Researcher: The target is a tetratricopeptide repeat protein from unclassified Euryarchaeota, possibly a single domain of it.

Target sequence: MARTRKASHDFPTDEDFVDTLRARLRGDPTDLDGLMALGVWLLDRDQPDKALECFHRITRKDAAYPGIWRLKARAFEALGDHESADLCRKRGLDKHS

Starting binder sequence: MSKKLKKILLKLFKEVIKKHGKNFSETMKELKKIIKKIAKKNGDDDEDEIEDVYWEFMFDFIL

Co-folded model of the target and the binder:
Amino acid sequence: MARTRKASHDFPTDEDFVDTLRARLRGDPTDLDGLMALGVWLLDRDQPDKALECFHRITRKDAAYPGIWRLKARAFEALGDHESADLCRKRGLDKHS
Amino acid sequence: MSKKLKKILLKLFKEVIKKHGKNFSETMKELKKIIKKIAKKNGDDDEDEIEDVYWEFMFDFIL
């Protein structure tokens, strides 16, 4: 049987990146750095509702996670929820250190 | 959290997603209301445990 070799994986695609994050988060669902990376990736793909769920989980585990309130505000702005975005920006400024 | 409560939660979560279809924002709002109601009703105020069940359910749905 001939051996099949794949040589086309020099750089990860978006799908390879997501698959890697999926495996990390399935193994450790409280990996906040992984959740942040997934949420940002989802924002970049115009999926702010899904991104917001990632960011909500981050804030439930660590409300002081660096930059998280700014990221949540970005997600709310993309959803058109400007009031929630303003509240998130205010919370990020009040906890700015 | 009991395994019985976890099964009840997962069943209710599936019903909410079926009701709202692909509208993730409305689905997430309704699921969070259900989480709070069930924690209060069953005397389980540990929202973190219920949130973990919620995330377990939604993780494959998000991705």

Modeller: All structures and outcomes here are predictions, and none has been checked by experiment.

Researcher: What does F59L do in the binder's third helix?

Modeller: Computed binding stays about level. The phenylalanine lies against the target's R22, L25 and R26, while the smaller leucine keeps only L25. The contacts don't explain why that costs so little. The starting design remains the running best.

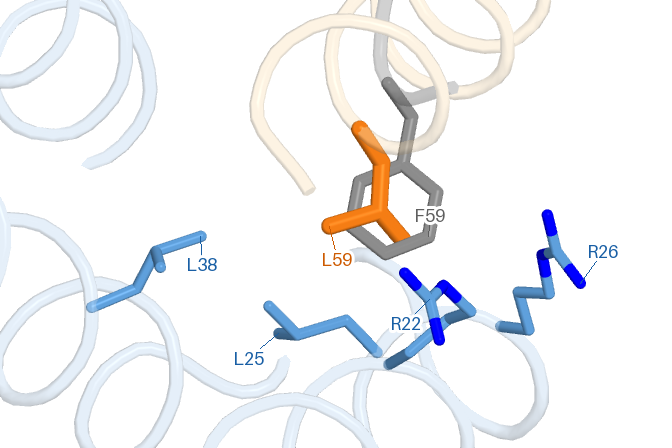
F59L beside target R22, L25, R26 and L38, with the old side chain gray, the new one orange and target residues blue. The close-ups each come from a single predicted structure, whose polar contacts are dashed; the description keeps to bonds found in a majority of the models.

Researcher: And D52Y, on the same helix?

Modeller: The modelled interaction gets weaker. The aspartate forms salt bridges with the target's R57 and K61, and the tyrosine design has no reliable placement. A bulky ring may fit poorly between those basic side chains. D52 stays.

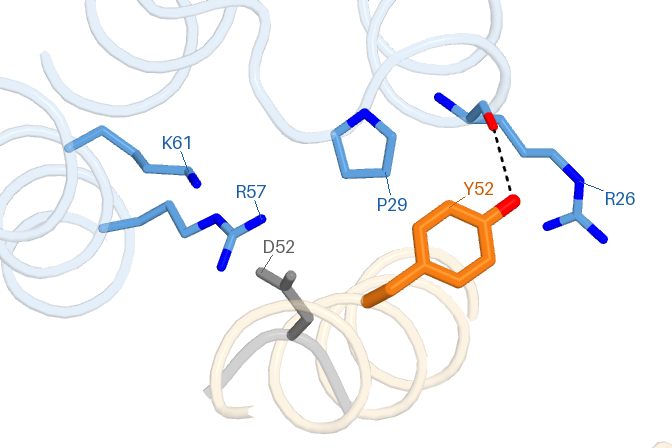
D52Y with target R26, P29, R57 and K61.

Researcher: What about D60Q with L63N, at the binder's tail?

Modeller: Computed binding drops sharply. D60 pairs with the target's R26, and L63 nestles against its V18, R22 and L38. The new geometry is uncertain, and either the lost charge or the lost hydrophobic side chain could be responsible. Neither substitution is kept.

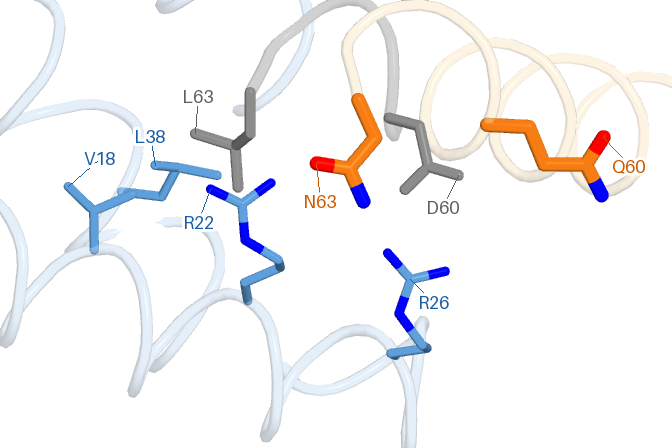
D60Q and L63N overlaid on the earlier pose, with target V18, R22, R26 and L38.

Researcher: Suppose the substitution is F59H?

Modeller: The modelled interaction becomes much weaker, so F59 stays. No dependable arrangement emerges. Histidine is more polar than phenylalanine, and probably a poor partner for the target's L25 and the hydrocarbon stems of R22 and R26.

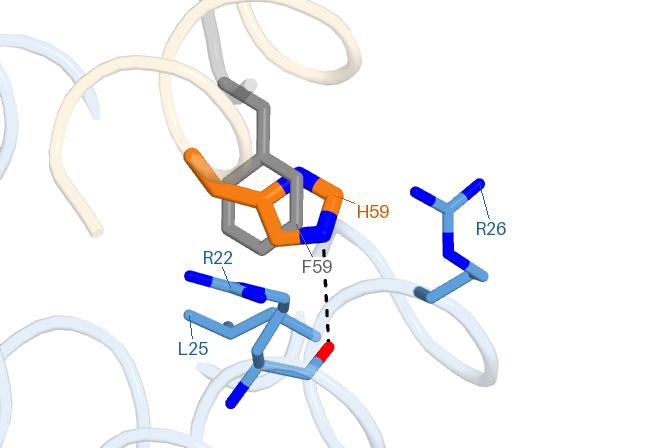
F59H with target R22, L25 and R26.

Researcher: How does M28R fare, in the second helix?

Modeller: Computed binding goes up, and this becomes the running best. Methionine only rests against the target's E53. Arginine keeps that contact and adds a salt bridge, a likely source of the gain. Other contacts shift too: the binder's E51 replaces D52 as partner to the target's R57, and D48 loses the target's R60.

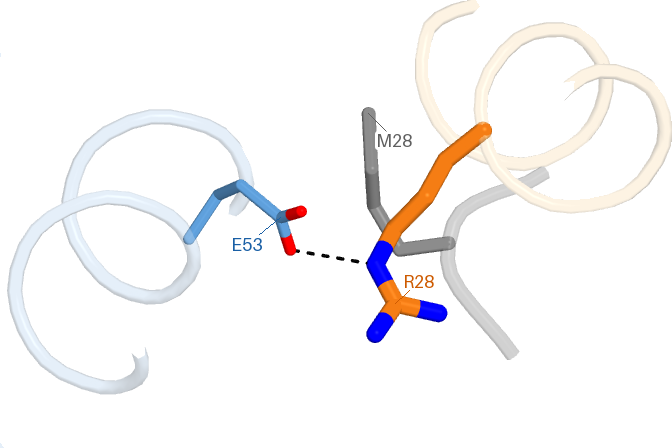
M28R with target E53.

Researcher: On that background, what of W55F plus F61L?

Modeller: The modelled interaction gets stronger, making this the running best. The tryptophan touches the target's E53 and R57, whereas phenylalanine touches R57 and the hydrophobic L35. The binder's F61 has no lasting target contact, but L61 hydrogen-bonds through its backbone to the target's K50. The binder's E47 and D52 also gain salt bridges, though its K32 and E51 lose theirs. Neither substitution can be credited alone.

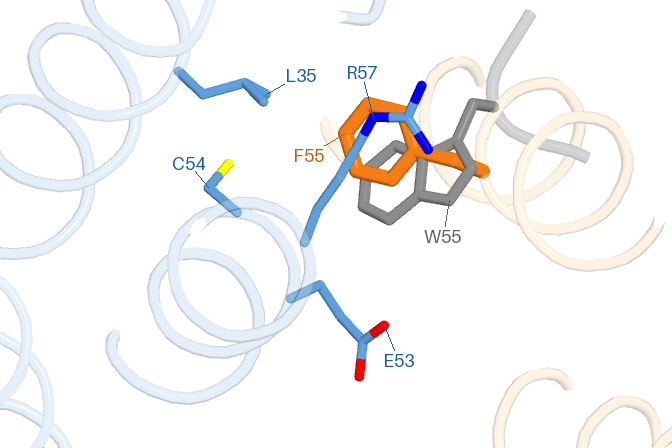
W55F with target L35, E53, C54 and R57.

Researcher: Next is L61Y.

Modeller: Computed binding falls steeply, and L61 is retained. The backbone hydrogen bond to the target's K50 passes to the binder's I62, and tyrosine finds no steady partner. The tail may be shifting, but the contacts don't account for so large a loss.

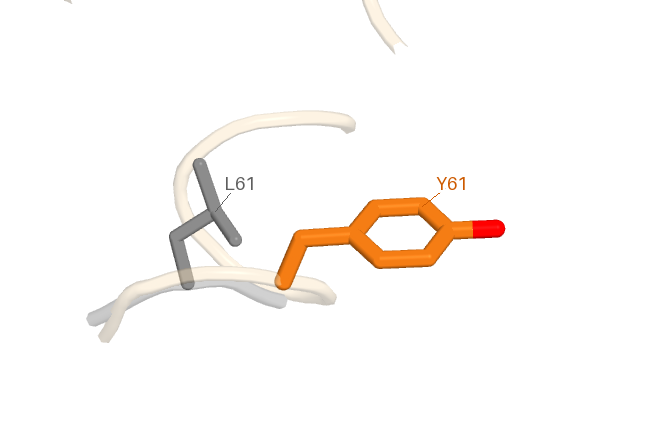
L61Y, with no target residue close enough to be drawn.

Researcher: And L61W together with I62K?

Modeller: The modelled interaction is far weaker, and both are dropped. L61 supplies that backbone bond, and I62 sits against the target's L38, K50 and C54. The new design cannot be placed with confidence. Lysine could be unwelcome in a partly hydrophobic site beside another lysine, or tryptophan could disturb the tail.

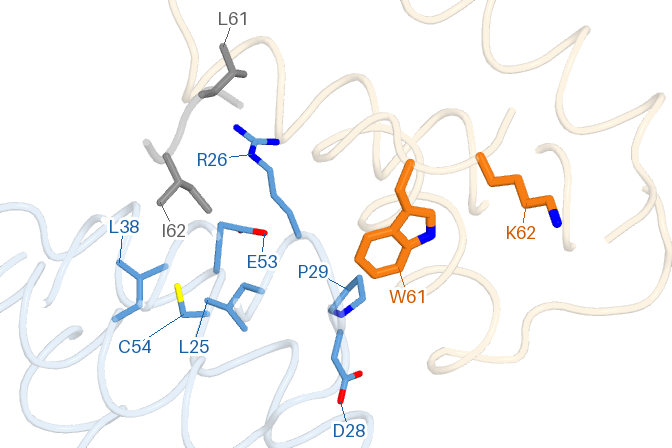
L61W and I62K overlaid on the earlier pose, with target L25, R26, D28, P29, L38, E53 and C54.

Researcher: What happens with E51I and L63R?

Modeller: Computed binding goes down a long way, so the running best stands. E51 lies along the target's R60, and L63 covers its V18, R22 and L38. The new contacts are unresolved, but the pair removes an acid from a basic region and puts a positive charge near R22. Either might hurt.

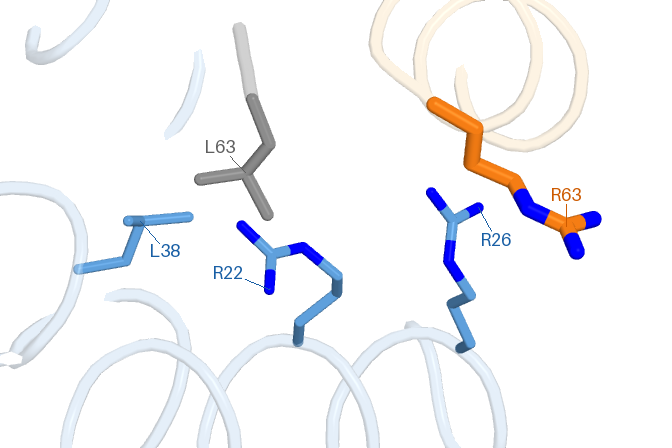
L63R overlaid on the earlier pose, with target R22, R26 and L38.

Researcher: How about two serines, D52S and F55S?

Modeller: A much weaker modelled interaction results, and neither is kept. Serine lacks the charge D52 offers the target's R57 and K61, and the surface F55 offers its L35 and R57. With both changed and no trustworthy pose, their effects can't be separated.

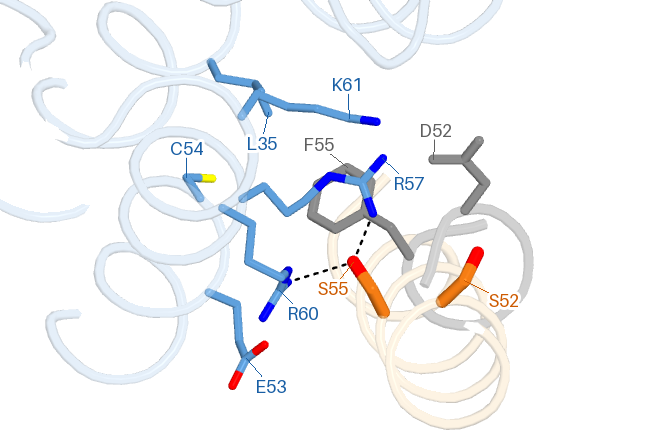
D52S and F55S with target L35, E53, C54, R57, R60 and K61.

Researcher: Take F24L, in the second helix, with L61D.

Modeller: Computed binding declines heavily, and the design is set aside. F24 spans the target's D49, K50 and E53, while L61 bonds to K50 through its backbone. How the variant sits is unclear. Leucine may cover too little, or aspartate may destabilize the end of the third helix.

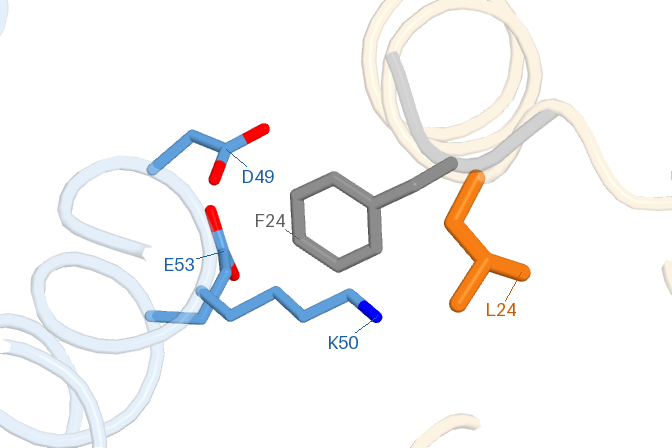
F24L overlaid on the earlier pose, with target D49, K50 and E53.

Researcher: What does E47D do, early in the third helix?

Modeller: The modelled interaction gets much weaker, so E47 stays. Glutamate forms a salt bridge with the target's R60, but aspartate manages only a backbone hydrogen bond. The charge is identical, which suggests that reach matters, although contacts at the binder's tail also rearrange.

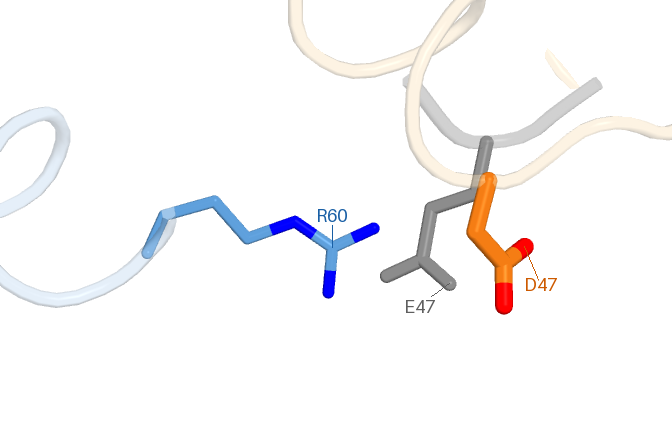
E47D with target R60.

Researcher: And F24L paired with L63Y?

Modeller: Computed binding is far lower, and the running best is unchanged. The design has no convincing placement. It gives up the ring over the target's D49, K50 and E53, and brings a hydroxyl toward its V18 and L38. F24L never appears alone, so its share is unknown.

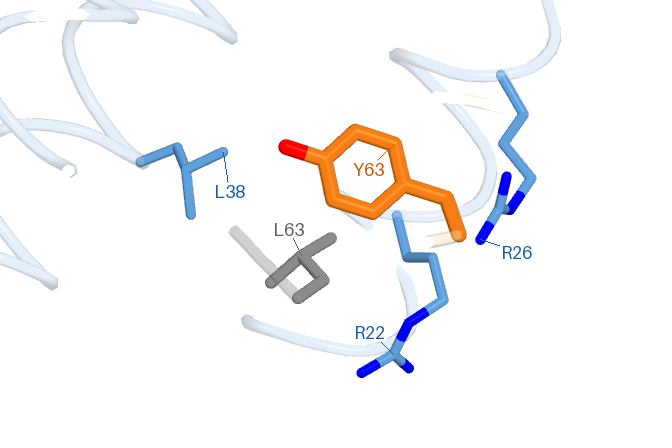
L63Y overlaid on the earlier pose, with target R22, R26 and L38.

Researcher: What about I62W by itself?

Modeller: The modelled interaction weakens greatly, so isoleucine remains. It reaches the target's L38, K50 and C54, while tryptophan touches only K50, probably because it is too large to settle in. The binder's L61 also loses its backbone bond.

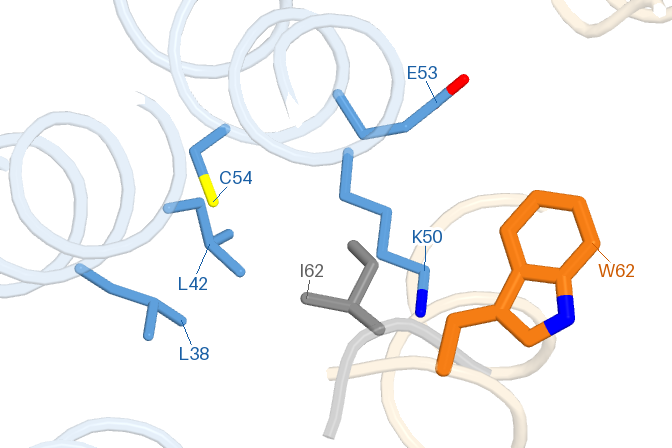
I62W with target L38, L42, K50, E53 and C54.

Researcher: Back in the second helix, R28S?

Modeller: Computed binding goes down, and R28 is kept. Serine hydrogen-bonds to the target's E53 but loses arginine's packing and salt bridge. The binder's K32 now pairs with E53, apparently without making up the difference.

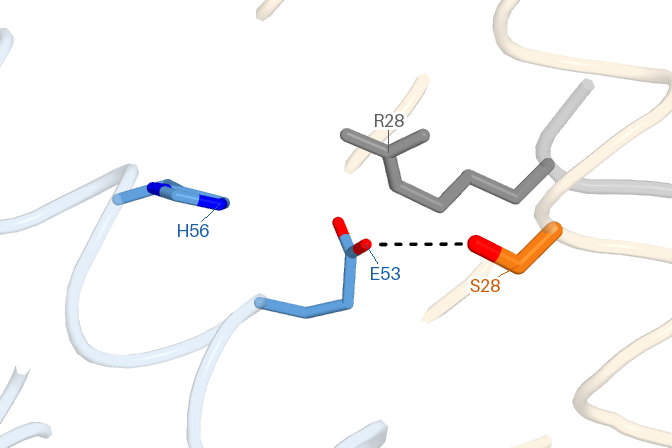
R28S with target E53 and H56.

Researcher: And R28K combined with L63F?

Modeller: The modelled interaction is essentially unchanged, leaving the running best in place. Lysine preserves the salt bridge to the target's E53, and phenylalanine meets its V18, R22 and L38 just as leucine does. Both seem to preserve the needed chemistry, though opposing effects could cancel.

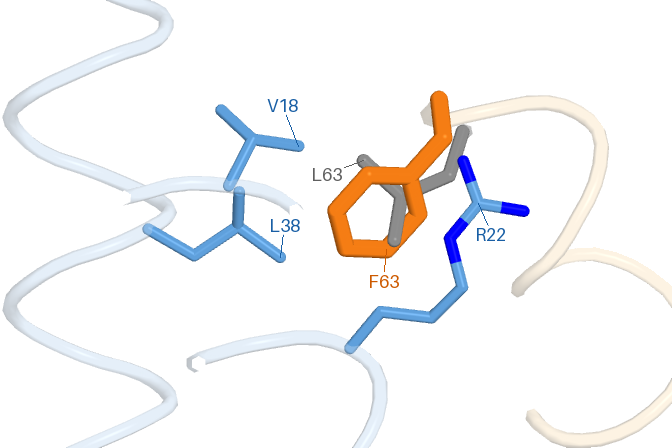
L63F with target V18, R22 and L38.

Researcher: What comes of D52N?

Modeller: Computed binding rises, and this is now the running best. Asparagine replaces salt bridges to the target's R57 and K61 with hydrogen bonds, and the binder's E51 forms salt bridges to both. The binder's L63 also gains a backbone bond to the target's R22. A compact neutral amide may let the neighbouring acid take over while keeping polar contacts that tyrosine may be too bulky to make.

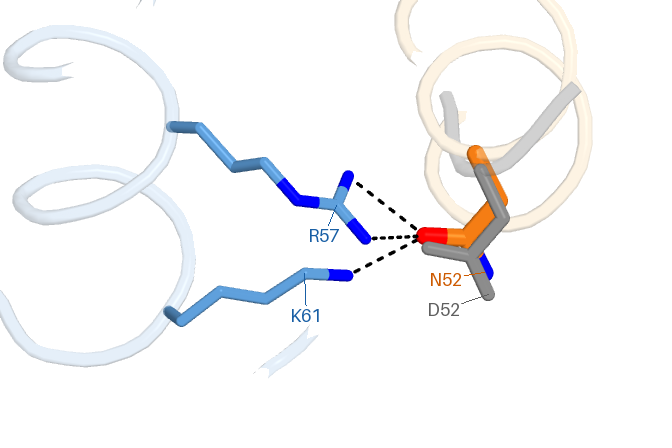
D52N with target R57 and K61.

Researcher: From there, E56L in the third helix?

Modeller: The modelled interaction turns much weaker, and E56 stays. Glutamate has no persistent target contact, while leucine touches the target's P29, and the binder's L63 loses its backbone bond to the target's R22. The contacts explain little, though removing a negative charge near a basic surface may matter.

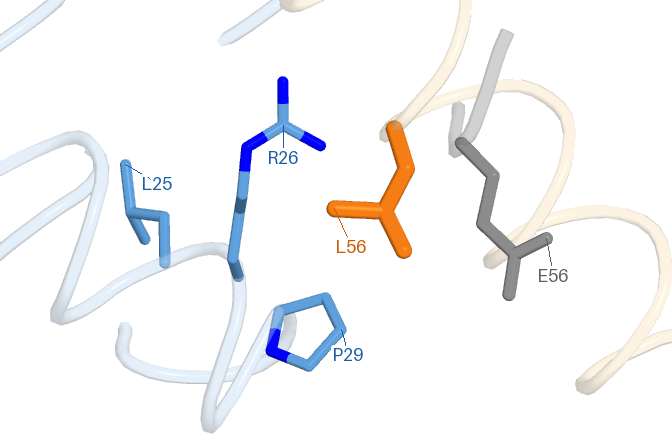
E56L with target L25, R26 and P29.

Researcher: And F59L on this running best?

Modeller: Computed binding goes down sharply, so F59 remains. Leucine touches the target's L25 and R26 but not R22, and the binder's L63 loses its backbone bond to R22. The same substitution makes little difference in the starting design, so its cost appears to depend on the surrounding residues.

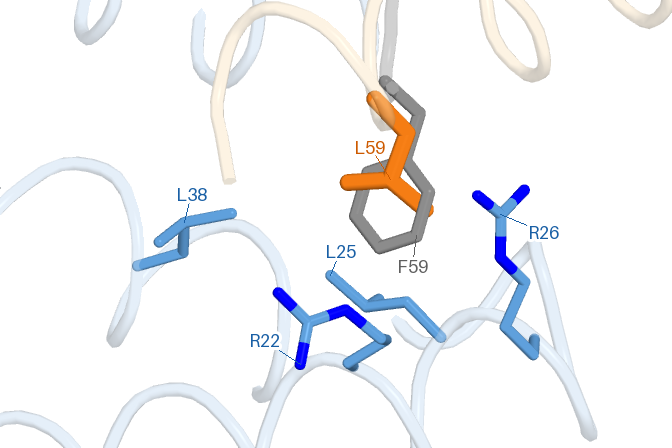
F59L with target R22, L25, R26 and L38.

Researcher: Which design is best overall?

Modeller: The one carrying M28R, D52N, W55F and F61L. Its modelled interaction is far stronger than the starting design's, and its interface is predicted with confidence.

Final binder sequence: MSKKLKKILLKLFKEVIKKHGKNFSETRKELKKIIKKIAKKNGDDDEDEIENVYFEFMFDLIL

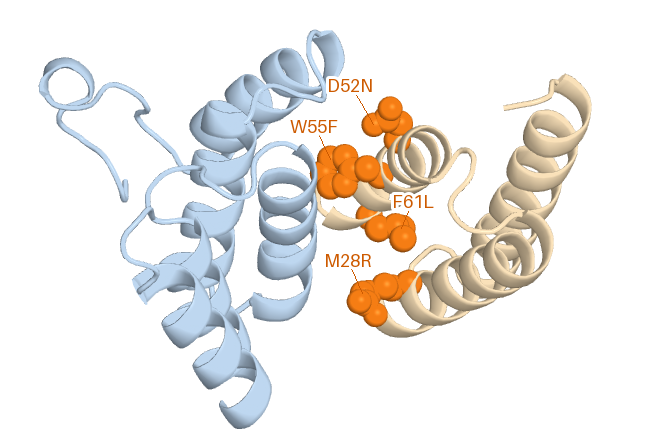
The final complex, with the target pale blue, the binder pale orange and side chains that differ from the start as orange spheres.

Researcher: What does this target want from a binder?

Modeller: The predictions favor hydrophobic packing flanked by complementary charges. The binder's F55, F59, I62 and L63 cover the target's V18, L25, L35, L38, C54 and nearby arginine and lysine stems. Phenylalanine suits 59, isoleucine suits 62, and 63 appears to accept leucine or phenylalanine.

The target's E53 favors a long, positive side chain at binder position 28, with the binder's F24 and Y54 alongside. The target's R57, R60 and K61 are met by the binder's acidic E47, D48 and E51 and neutral N52, while the target's R26 pairs with the binder's D60.

In the binder, the predictions argue against shortening E47 or R28, tyrosine at 52 or 61, tryptophan at 62, histidine or leucine at 59, and leucine at 56. Polar residues at 55, 62 or 63 also look unfavorable, though that evidence comes only from paired substitutions.